# Tuning a minibinder against a DUF2188 domain-containing protein

The target was a DUF2188 domain-containing protein.

Target sequence: MSSERYVVLRYRDGWTVNIGADIVSLHPTEAEADQAARLKVEQAREAGRDAVFVGVLNTHTHLEEDR

Starting minibinder: MSRRERRRLERRIARLRRIIRQSRIDLSALRESKRDNERALRNASPGDTHSRETYRDFIRIYRRFIRDREAYLAEAERLLREAEAQ

Predicted complex (target, then binder):
Amino acid sequence: MSSERYVVLRYRDGWTVNIGADIVSLHPTEAEADQAARLKVEQAREAGRDAVFVGVLNTHTHLEEDR
Amino acid sequence: MSRRERRRLERRIARLRRIIRQSRIDLSALRESKRDNERALRNASPGDTHSRETYRDFIRIYRRFIRDREAYLAEAERLLREAEAQ
């Protein structure tokens, strides 16, 4: 069971990095939020904490268009 | 079925299996995140209207993503069953 699940999502005018119910940072772009979340996970793991980057939450539309 | 056709089918099956596995992991994380916000809303002071509004916003956002991912997963599972039947 991971205690620190980092999620990136679009919220209002920006992109948030979230753990549980907490917004831990806010960024103007998806790319900056993604980078920040990955860095925070890396730092947490270096500190011995159980952390994972779940990912950037996106809407999926069609499976067959991937080919 | 030709050898090329068979290999394309095998690649499609492998891709669908990866999509399904990842989608189940994503759903678990989304559901946990939604529950975290639900707990935060229950525990929030009645007078802290800003935090409560923010928790409600995230609950709605996670609910939408969960619904979308459930539909995506169901479609991937359907396509996998079709591919495996060939």
């Amino acid at each position: 069971m991971s205690s620190e699940r980092y999620v990136v999502l679009r919220y209002r005018d920006g992109w948030t990095v979230n753990i549980g119910a907490d917004i831990v940072s806010l960024h103007p772009t998806e790319a900056e939020a993604d980078q920040a979340a990955r860095l925070k996970v890396e730092q947490a793991r270096e500190a011995g904490r159980d952390a994972v980057f779940v990912g950037v939450l996106n809407t999926h539309t069609h499976l067959e268009e991937d080919r | 079925m030709s050898r090329r056709e068979r290999r394309r089918l095998e690649r499609r099956i492998a891709r669908l299996r990866r999509i399904i596995r990842q989608s189940r992991i994503d759903l678990s994380a989304l559901r946990e995140s939604k529950r975290d916000n639900e707990r935060a809303l229950r525990n929030a002071s009645p007078g802290d209207t800003h935090s409560r509004e923010t928790y409600r916003d995230f609950i709605r956002i996670y609910r939408r993503f969960i619904r979308d991912r459930e539909a995506y997963l169901a479609e991937a599972e359907r396509l996998l069953r079709e591919a495996e039947a060939q």

Every structure and binding outcome here was predicted by computer, and none was measured.

## Design 1: R12H, Y55H, F58W and E75W

For R12H, Y55H, F58W and E75W together, the predicted binding verdict was unfavorable. In the starting binder, R12 on helix 1 grazed target E64. On helix 2, Y55 lay against target A21, F58 against target L9, Y11 and I23, and E75 against target L63.

The mutant could not be placed reliably on the target. Tryptophan may have been too bulky for the hydrophobic patch that held F58, but no single mutation could be blamed. The starting binder remained the parent sequence, the best so far and the basis for the next design.

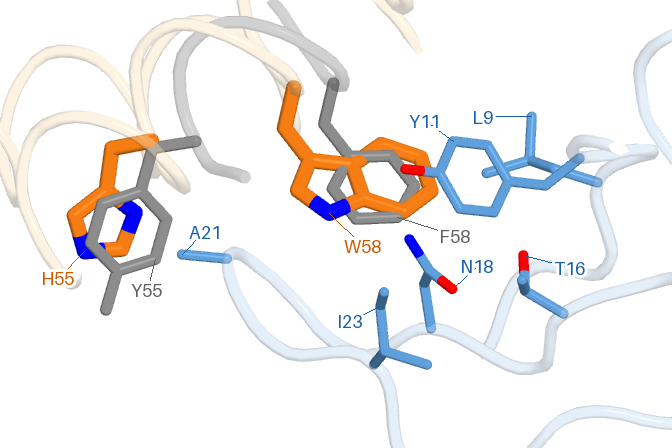
Binder mutations F58W and Y55H, with old side chains in gray and new ones in orange, near target L9, Y11, A21 and I23 in blue. Dashes in these pictures mark polar contacts in a single prediction; the text follows the consensus of the predictions, so the two can differ.

## Design 2: T54I

Taken alone, the T54I variant was predicted to bind far more tightly than the parent sequence. On helix 2, T54 had brushed target Y11 and I23, whereas I54 brushed only Y11. Elsewhere, binder R15 gained a salt bridge to target E65, D36 gained one to target R5, and F58 reached target N18, while A29 left target V54.

Isoleucine keeps threonine's branched shape but lacks its hydroxyl, which may suit the rim of a hydrophobic patch. Its own light contact hardly explained so large a gain, so the benefit may have come from the wider adjustment. T54I was carried forward.

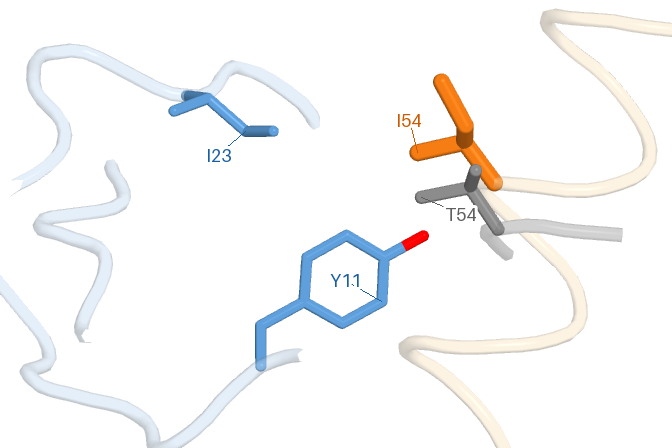
Binder mutation T54I beside target Y11 and I23.

## Design 3: Y62S

With Y62S, the binder was expected to bind far less avidly than the parent sequence. Y62 on helix 2 had rested on the target's strand residues V7 and L9, and the mutant gave no dependable bound arrangement. Serine keeps a hydroxyl but gives up the ring, which was probably needed to reach and cover these nonpolar side chains.

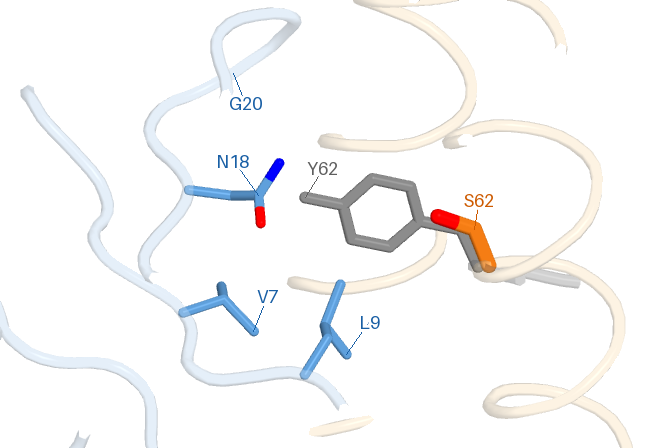
Binder mutation Y62S with target V7, L9, N18 and G20.

## Design 4: E32Q

In the model, the E32Q variant engaged the target less strongly than the parent sequence did. Both glutamate and glutamine at this helix 1 position lay against target R5. Since the two are nearly the same size, the likely cost was the loss of a negative charge beside the positive arginine.

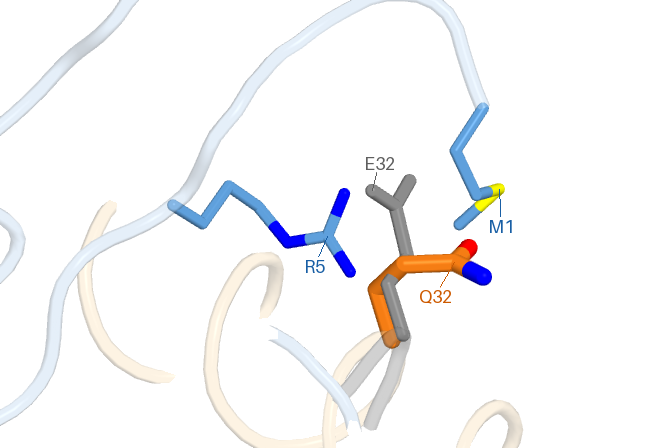
Binder mutation E32Q near target M1 and R5.

## Design 5: D26S, S28T, R69F and E75K

Taken as a set, D26S, S28T, R69F and E75K were predicted to favor binding. On helix 1, position 26 stayed against target V54, and position 28 had no lasting contact before or after. On helix 2, F69 kept R69's contact with target L57 but gave up its hydrogen bond to the backbone of target G55. K75 still met target L63, without the repulsion that E75 had faced from target E64.

Relief of that repulsion and a nonpolar ring beside a leucine were both plausible benefits, though neither was tested alone. All four mutations entered the parent sequence.

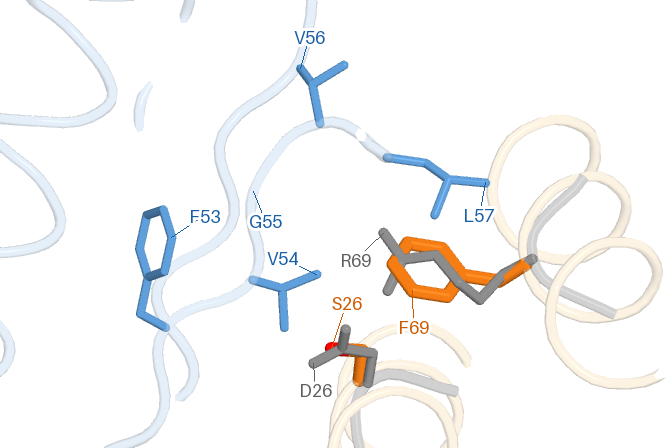
Binder mutations R69F and D26S along target V54, G55, V56 and L57.

## Design 6: I61E, F65Y, Y72F and L79F

Judged against the parent sequence, the computed effect of I61E, F65Y, Y72F and L79F was a large reduction in binding. Binder I61 had covered target L9 and Y11, but E61 only skimmed target R10, and binder D57 lost its hydrogen bond to Y11. Y65 kept target L9 and V56, left V54 and hydrogen-bonded to the R10 backbone. F72 traded target L57 for T59, while both it and F79 stayed on target L63.

Putting a charge on a hydrophobic patch was a plausible cause, although the other helix 2 mutations may have contributed.

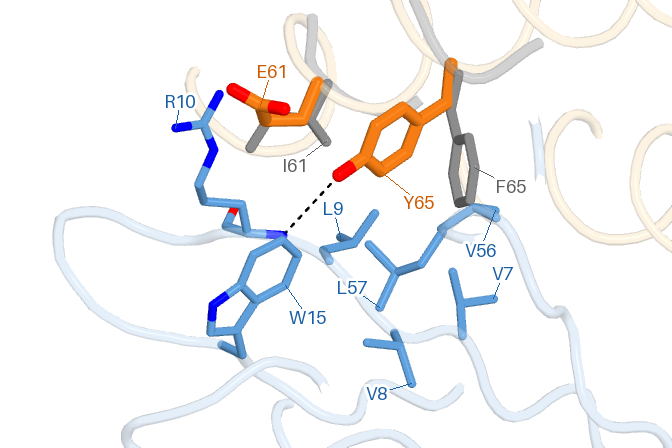
Binder mutations F65Y and I61E near target L9, R10, V56 and L57.

## Design 7: I25V, S33N, F65A and F69R

For I25V, S33N, F65A and F69R, the predicted verdict was strongly unfavorable. Shortening binder I25 removed its contact with target V52, while N33 settled against target G20, which serine had only grazed. A65 met target L57 in place of L9, V54 and V56, and R69 left L57 to hydrogen-bond with the backbone of target T59.

Other contacts rearranged too, including the loss of binder Y55 from target A21. Reduced nonpolar coverage may have mattered, but the individual effects could not be separated.

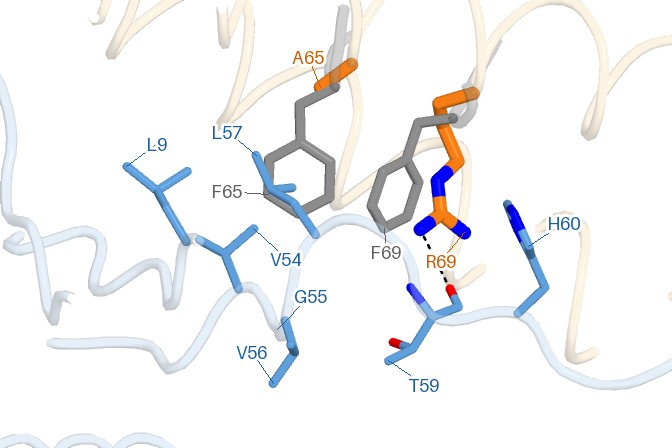
Binder mutations F65A and F69R with target L9, V54, V56, L57 and T59.

## Design 8: E32L, D36P, D68F and L79Y

The variant carrying E32L, D36P, D68F and L79Y was predicted to bind much less tightly than the parent sequence. Binder positions 32, 36 and 79 kept their respective target partners R5, G20 and L63. F68 lay on target T61 and T59, whereas D68 had only brushed target L57.

Retained contacts can hide poorer chemistry. This design removed two acids near target R5 and put a proline, which tends to distort helices, into helix 1. Either could have outweighed the new packing.

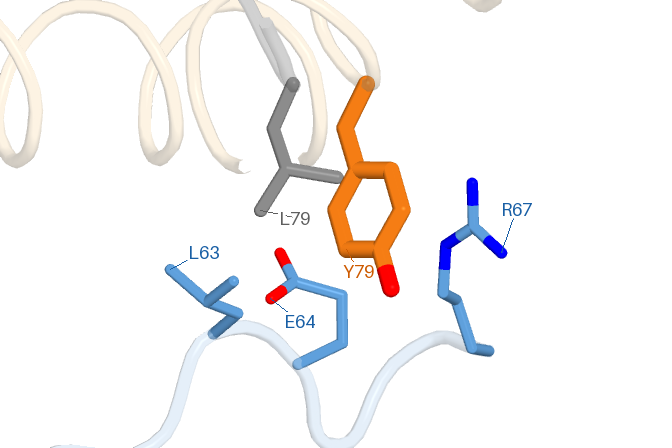
Binder mutation L79Y beside target L63, E64 and R67.

## Design 9: Y72D

With Y72D, the binder was expected to hold the target far less avidly. Y72 on helix 2 had spanned the target's loop residues L57 and L63, whereas D72 made no persistent contact. The binder shifted, bringing its L30 and Y62 onto target L57 and breaking the hydrogen bond from its R15 to the backbone of target H62. A short, charged side chain was presumably a poor substitute for a ring between two leucines.

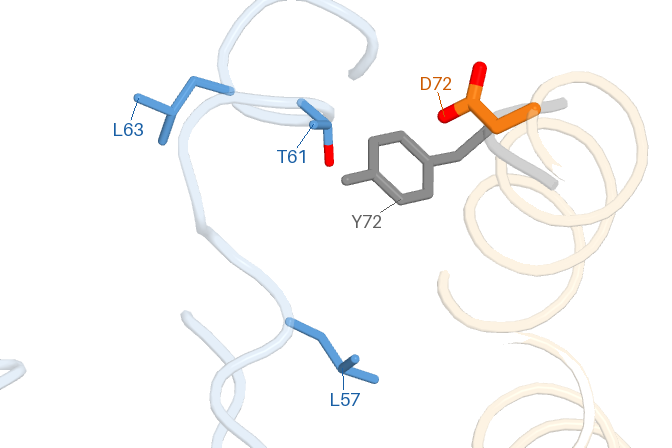
Binder mutation Y72D near target L57, T61 and L63.

## Design 10: L30M, D57R, Y62F and L79I

As modelled, the variant with L30M, D57R, Y62F and L79I engaged the target far less strongly than the parent sequence did. Binder L30 had touched target V54, D57 had hydrogen-bonded to target Y11, Y62 had covered target V7 and L9, and L79 had met target L63.

The new complex was too uncertain to read. The charge reversal at position 57 was the most drastic change chemically, but the three conservative mutations could not be cleared.

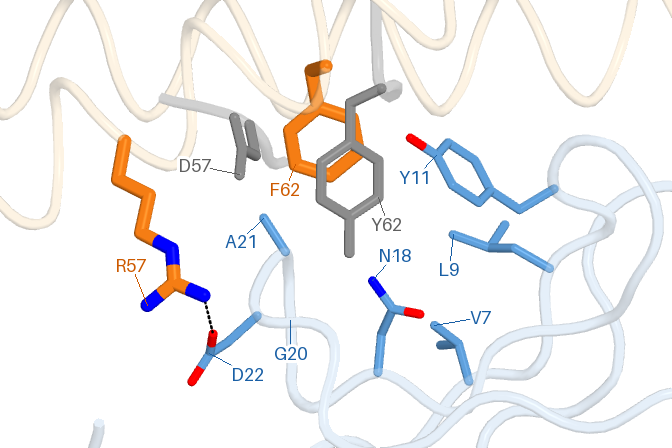
Binder mutations Y62F and D57R with target V7, L9 and Y11.

## Design 11: F65N

Taken on its own, F65N appeared to favor binding in the prediction. F65 on helix 2 had lain against target L9, V54 and V56, while N65 only just reached L9. Binder S26 also loosened from target V54, and Y62 lost target V7.

The contacts did not explain this gain, but it showed that a well-packed ring need not be essential. F65N joined the parent sequence.

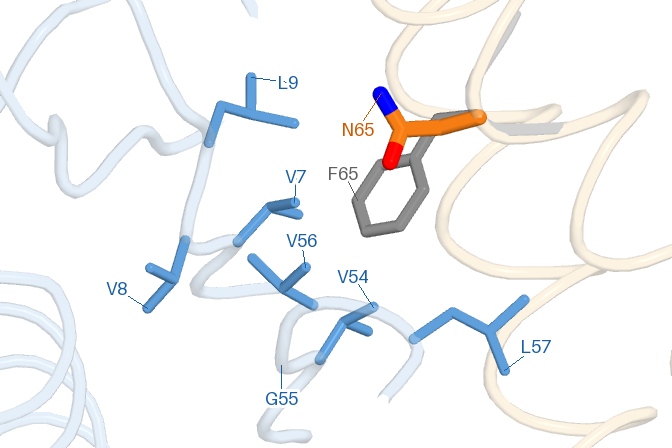
Binder mutation F65N near target V7, L9, V54 and V56.

## Design 12: R35A

The computed effect of R35A, judged against the parent sequence, was neutral. Neither arginine nor alanine at this helix 1 position held a contact with the target. Both suit a helix, so the exchange probably disturbed little, and it was not kept.

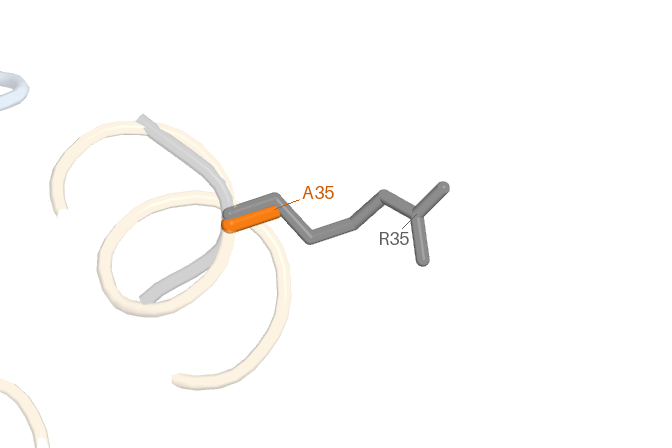
Binder mutation R35A, with no target residue close enough to draw.

## Design 13: Y72I

For Y72I, the predicted binding verdict was strongly unfavorable. I72 kept target L57 but no longer reached target L63, which also lost its contact with binder A76. A new salt bridge from binder R11 to target D66 evidently did not compensate. Together with Y72D, this suggested that hydrophobicity alone was not enough, and that the position needed the reach to span both leucines.

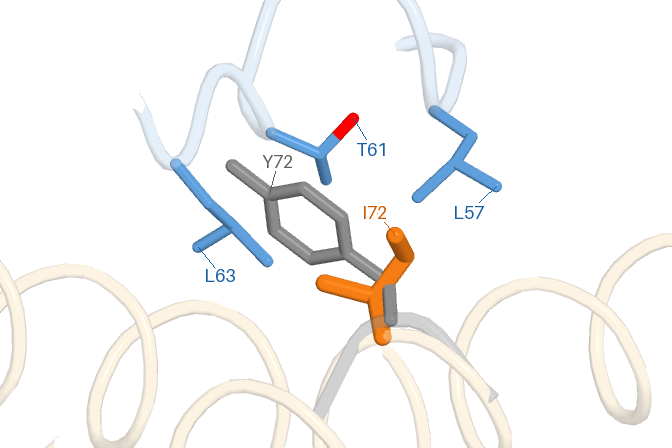
Binder mutation Y72I beside target L57, T61 and L63.

## Design 14: R3E, S26P, I61Q and F69Y

The variant combining R3E, S26P, I61Q and F69Y was predicted to bind far less tightly than the parent sequence. Binder position 3 stayed clear of the target, and P26 pressed closer to target V54, though proline may have strained helix 1. Q61 kept target L9 but traded Y11 for R10, hydrogen-bonding to its backbone. Y69 stayed on target L57 and hydrogen-bonded to the backbone of target G55.

Binder I54 drew closer to target Y11, but D57 lost its hold there and F58 left target N18. As in design 6, a polar residue at 61 coincided with the loss of the D57 hydrogen bond, hinting that isoleucine helped organize this patch.

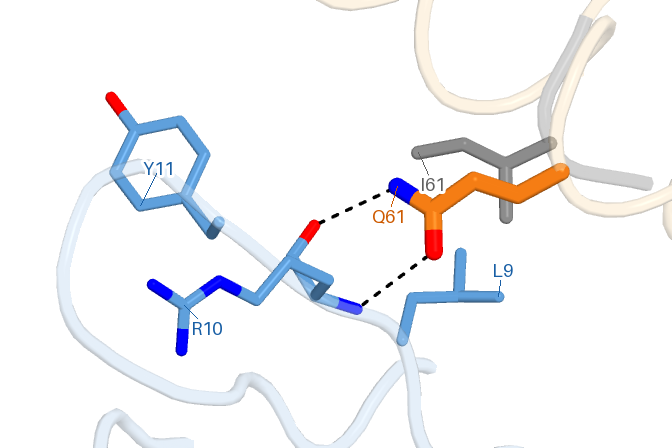
Binder mutation I61Q with target L9, R10 and Y11.

## Design 15: R63E

With R63E, the binder was expected to bind about as before. Although it neighbored Y62 on helix 2, position 63 made no sustained target contact with either side chain. Adjacent helix residues point in different directions, which probably let this one tolerate a charge reversal. The parent sequence kept R63.

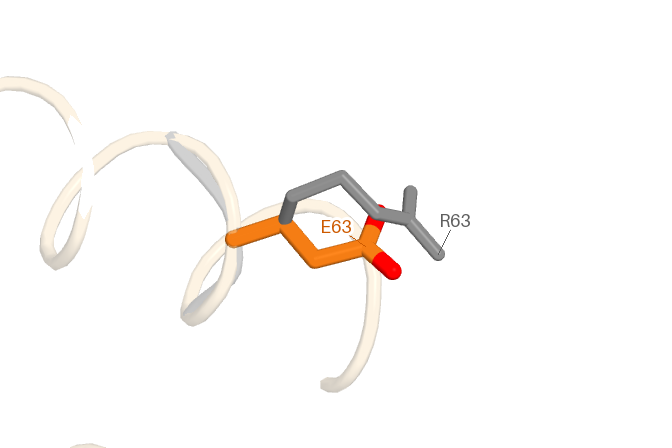
Binder mutation R63E, with no target residue near enough to show.

## Design 16: R15L, S26Y, E32W and I61Y

In the prediction, the variant with R15L, S26Y, E32W and I61Y engaged the target much less strongly than the parent sequence did. Binder R15 had formed a hydrogen bond to the backbone of target H62 and a salt bridge to target E65, and E32 had paired with target R5. S26 had grazed target V54, and I61 had covered target L9 and Y11.

No trustworthy placement emerged for the mutant. Lost charge pairs, crowding by the added rings, or both could have been responsible.

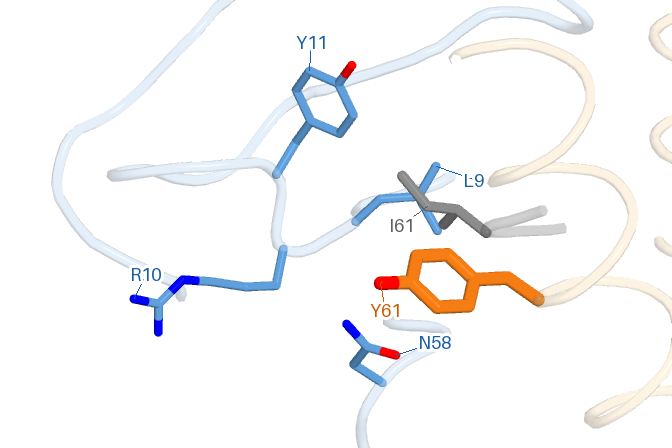
Binder mutation I61Y near target L9, R10, Y11 and N58.

## Design 17: S26E, S33T, D36E and Y72N

Taken together, S26E, S33T, D36E and Y72N were predicted to disfavor binding heavily. Both binder serines had touched the target only lightly, whereas D36 had paired with target R5 and rested on G20, and Y72 had bridged target L57 and L63.

The mutant's position on the target was unresolved. Losing the ring at 72 fitted the results for Y72D and Y72I, although the helix 1 mutations may have added to the cost.

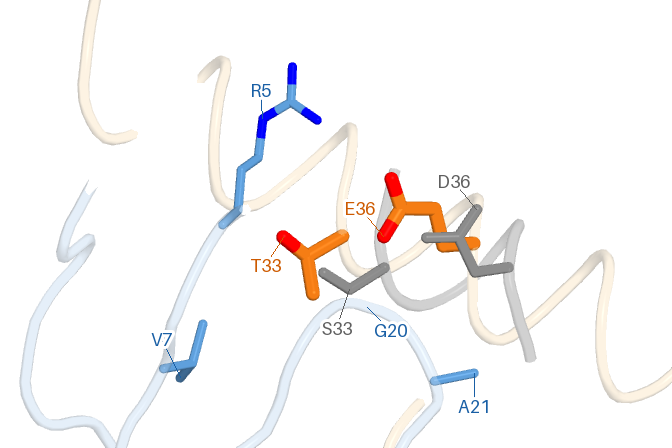
Binder mutations D36E and S33T with target R5, V7, G20 and A21.

## Design 18: E53R

Against the parent sequence, the computed effect of E53R was neutral. Neither side chain at this helix 2 position kept in touch with the target, so its charge probably mattered little. The mutation was not retained.

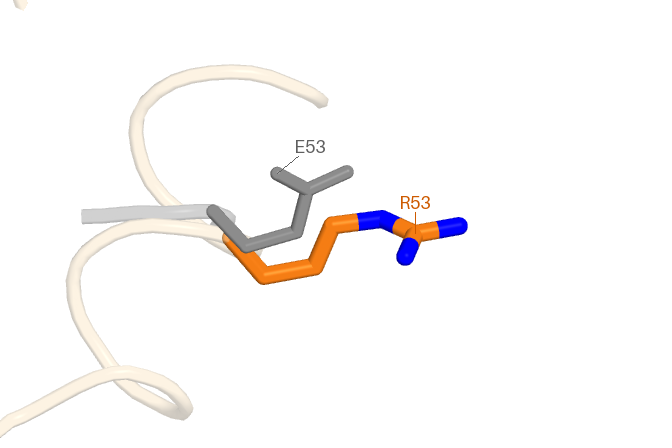
Binder mutation E53R, with no target residue within drawing range.

## The resulting binder

The best design overall was design 11, which carried D26S, S28T, T54I, F65N, R69F and E75K. It was predicted to bind far better than the starting binder, with a confidently modelled interface.

Final sequence: MSRRERRRLERRIARLRRIIRQSRISLTALRESKRDNERALRNASPGDTHSREIYRDFIRIYRRNIRDFEAYLAKAERLLREAEAQ

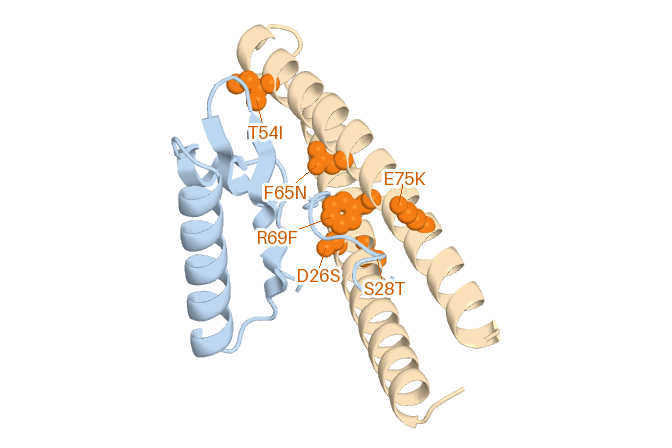
The final complex, with the target in pale blue, the binder in pale orange and the side chains that differ from the start as orange spheres.

## What this target wants from a binder

The predictions favored nonpolar coverage of two target patches. The strand surface around target L9, Y11 and I23 took binder F58, I61 and Y62, with D57 hydrogen-bonding to Y11 and pairing with target R12. Isoleucine at binder position 54 was much preferred to threonine at the rim, and asparagine was preferred to phenylalanine at 65. The target's loop leucines L57 and L63 took binder I19, F69, Y72, A76 and L79, with the tyrosine spanning both.

Around these patches, the models favored complementary charges: binder E32 and D36 at target R5, R15 at target E65, and K75 at target E64. Of these, only E32 was tested alone. Binder positions 35, 53 and 63 tolerated the changes tried.

The predictions argued most clearly against replacing binder Y62 or Y72 with small or non-aromatic side chains, and also against neutralizing E32. Polar or bulky residues at 61 and prolines in helix 1 looked unwise too, though that evidence came only from combined mutations.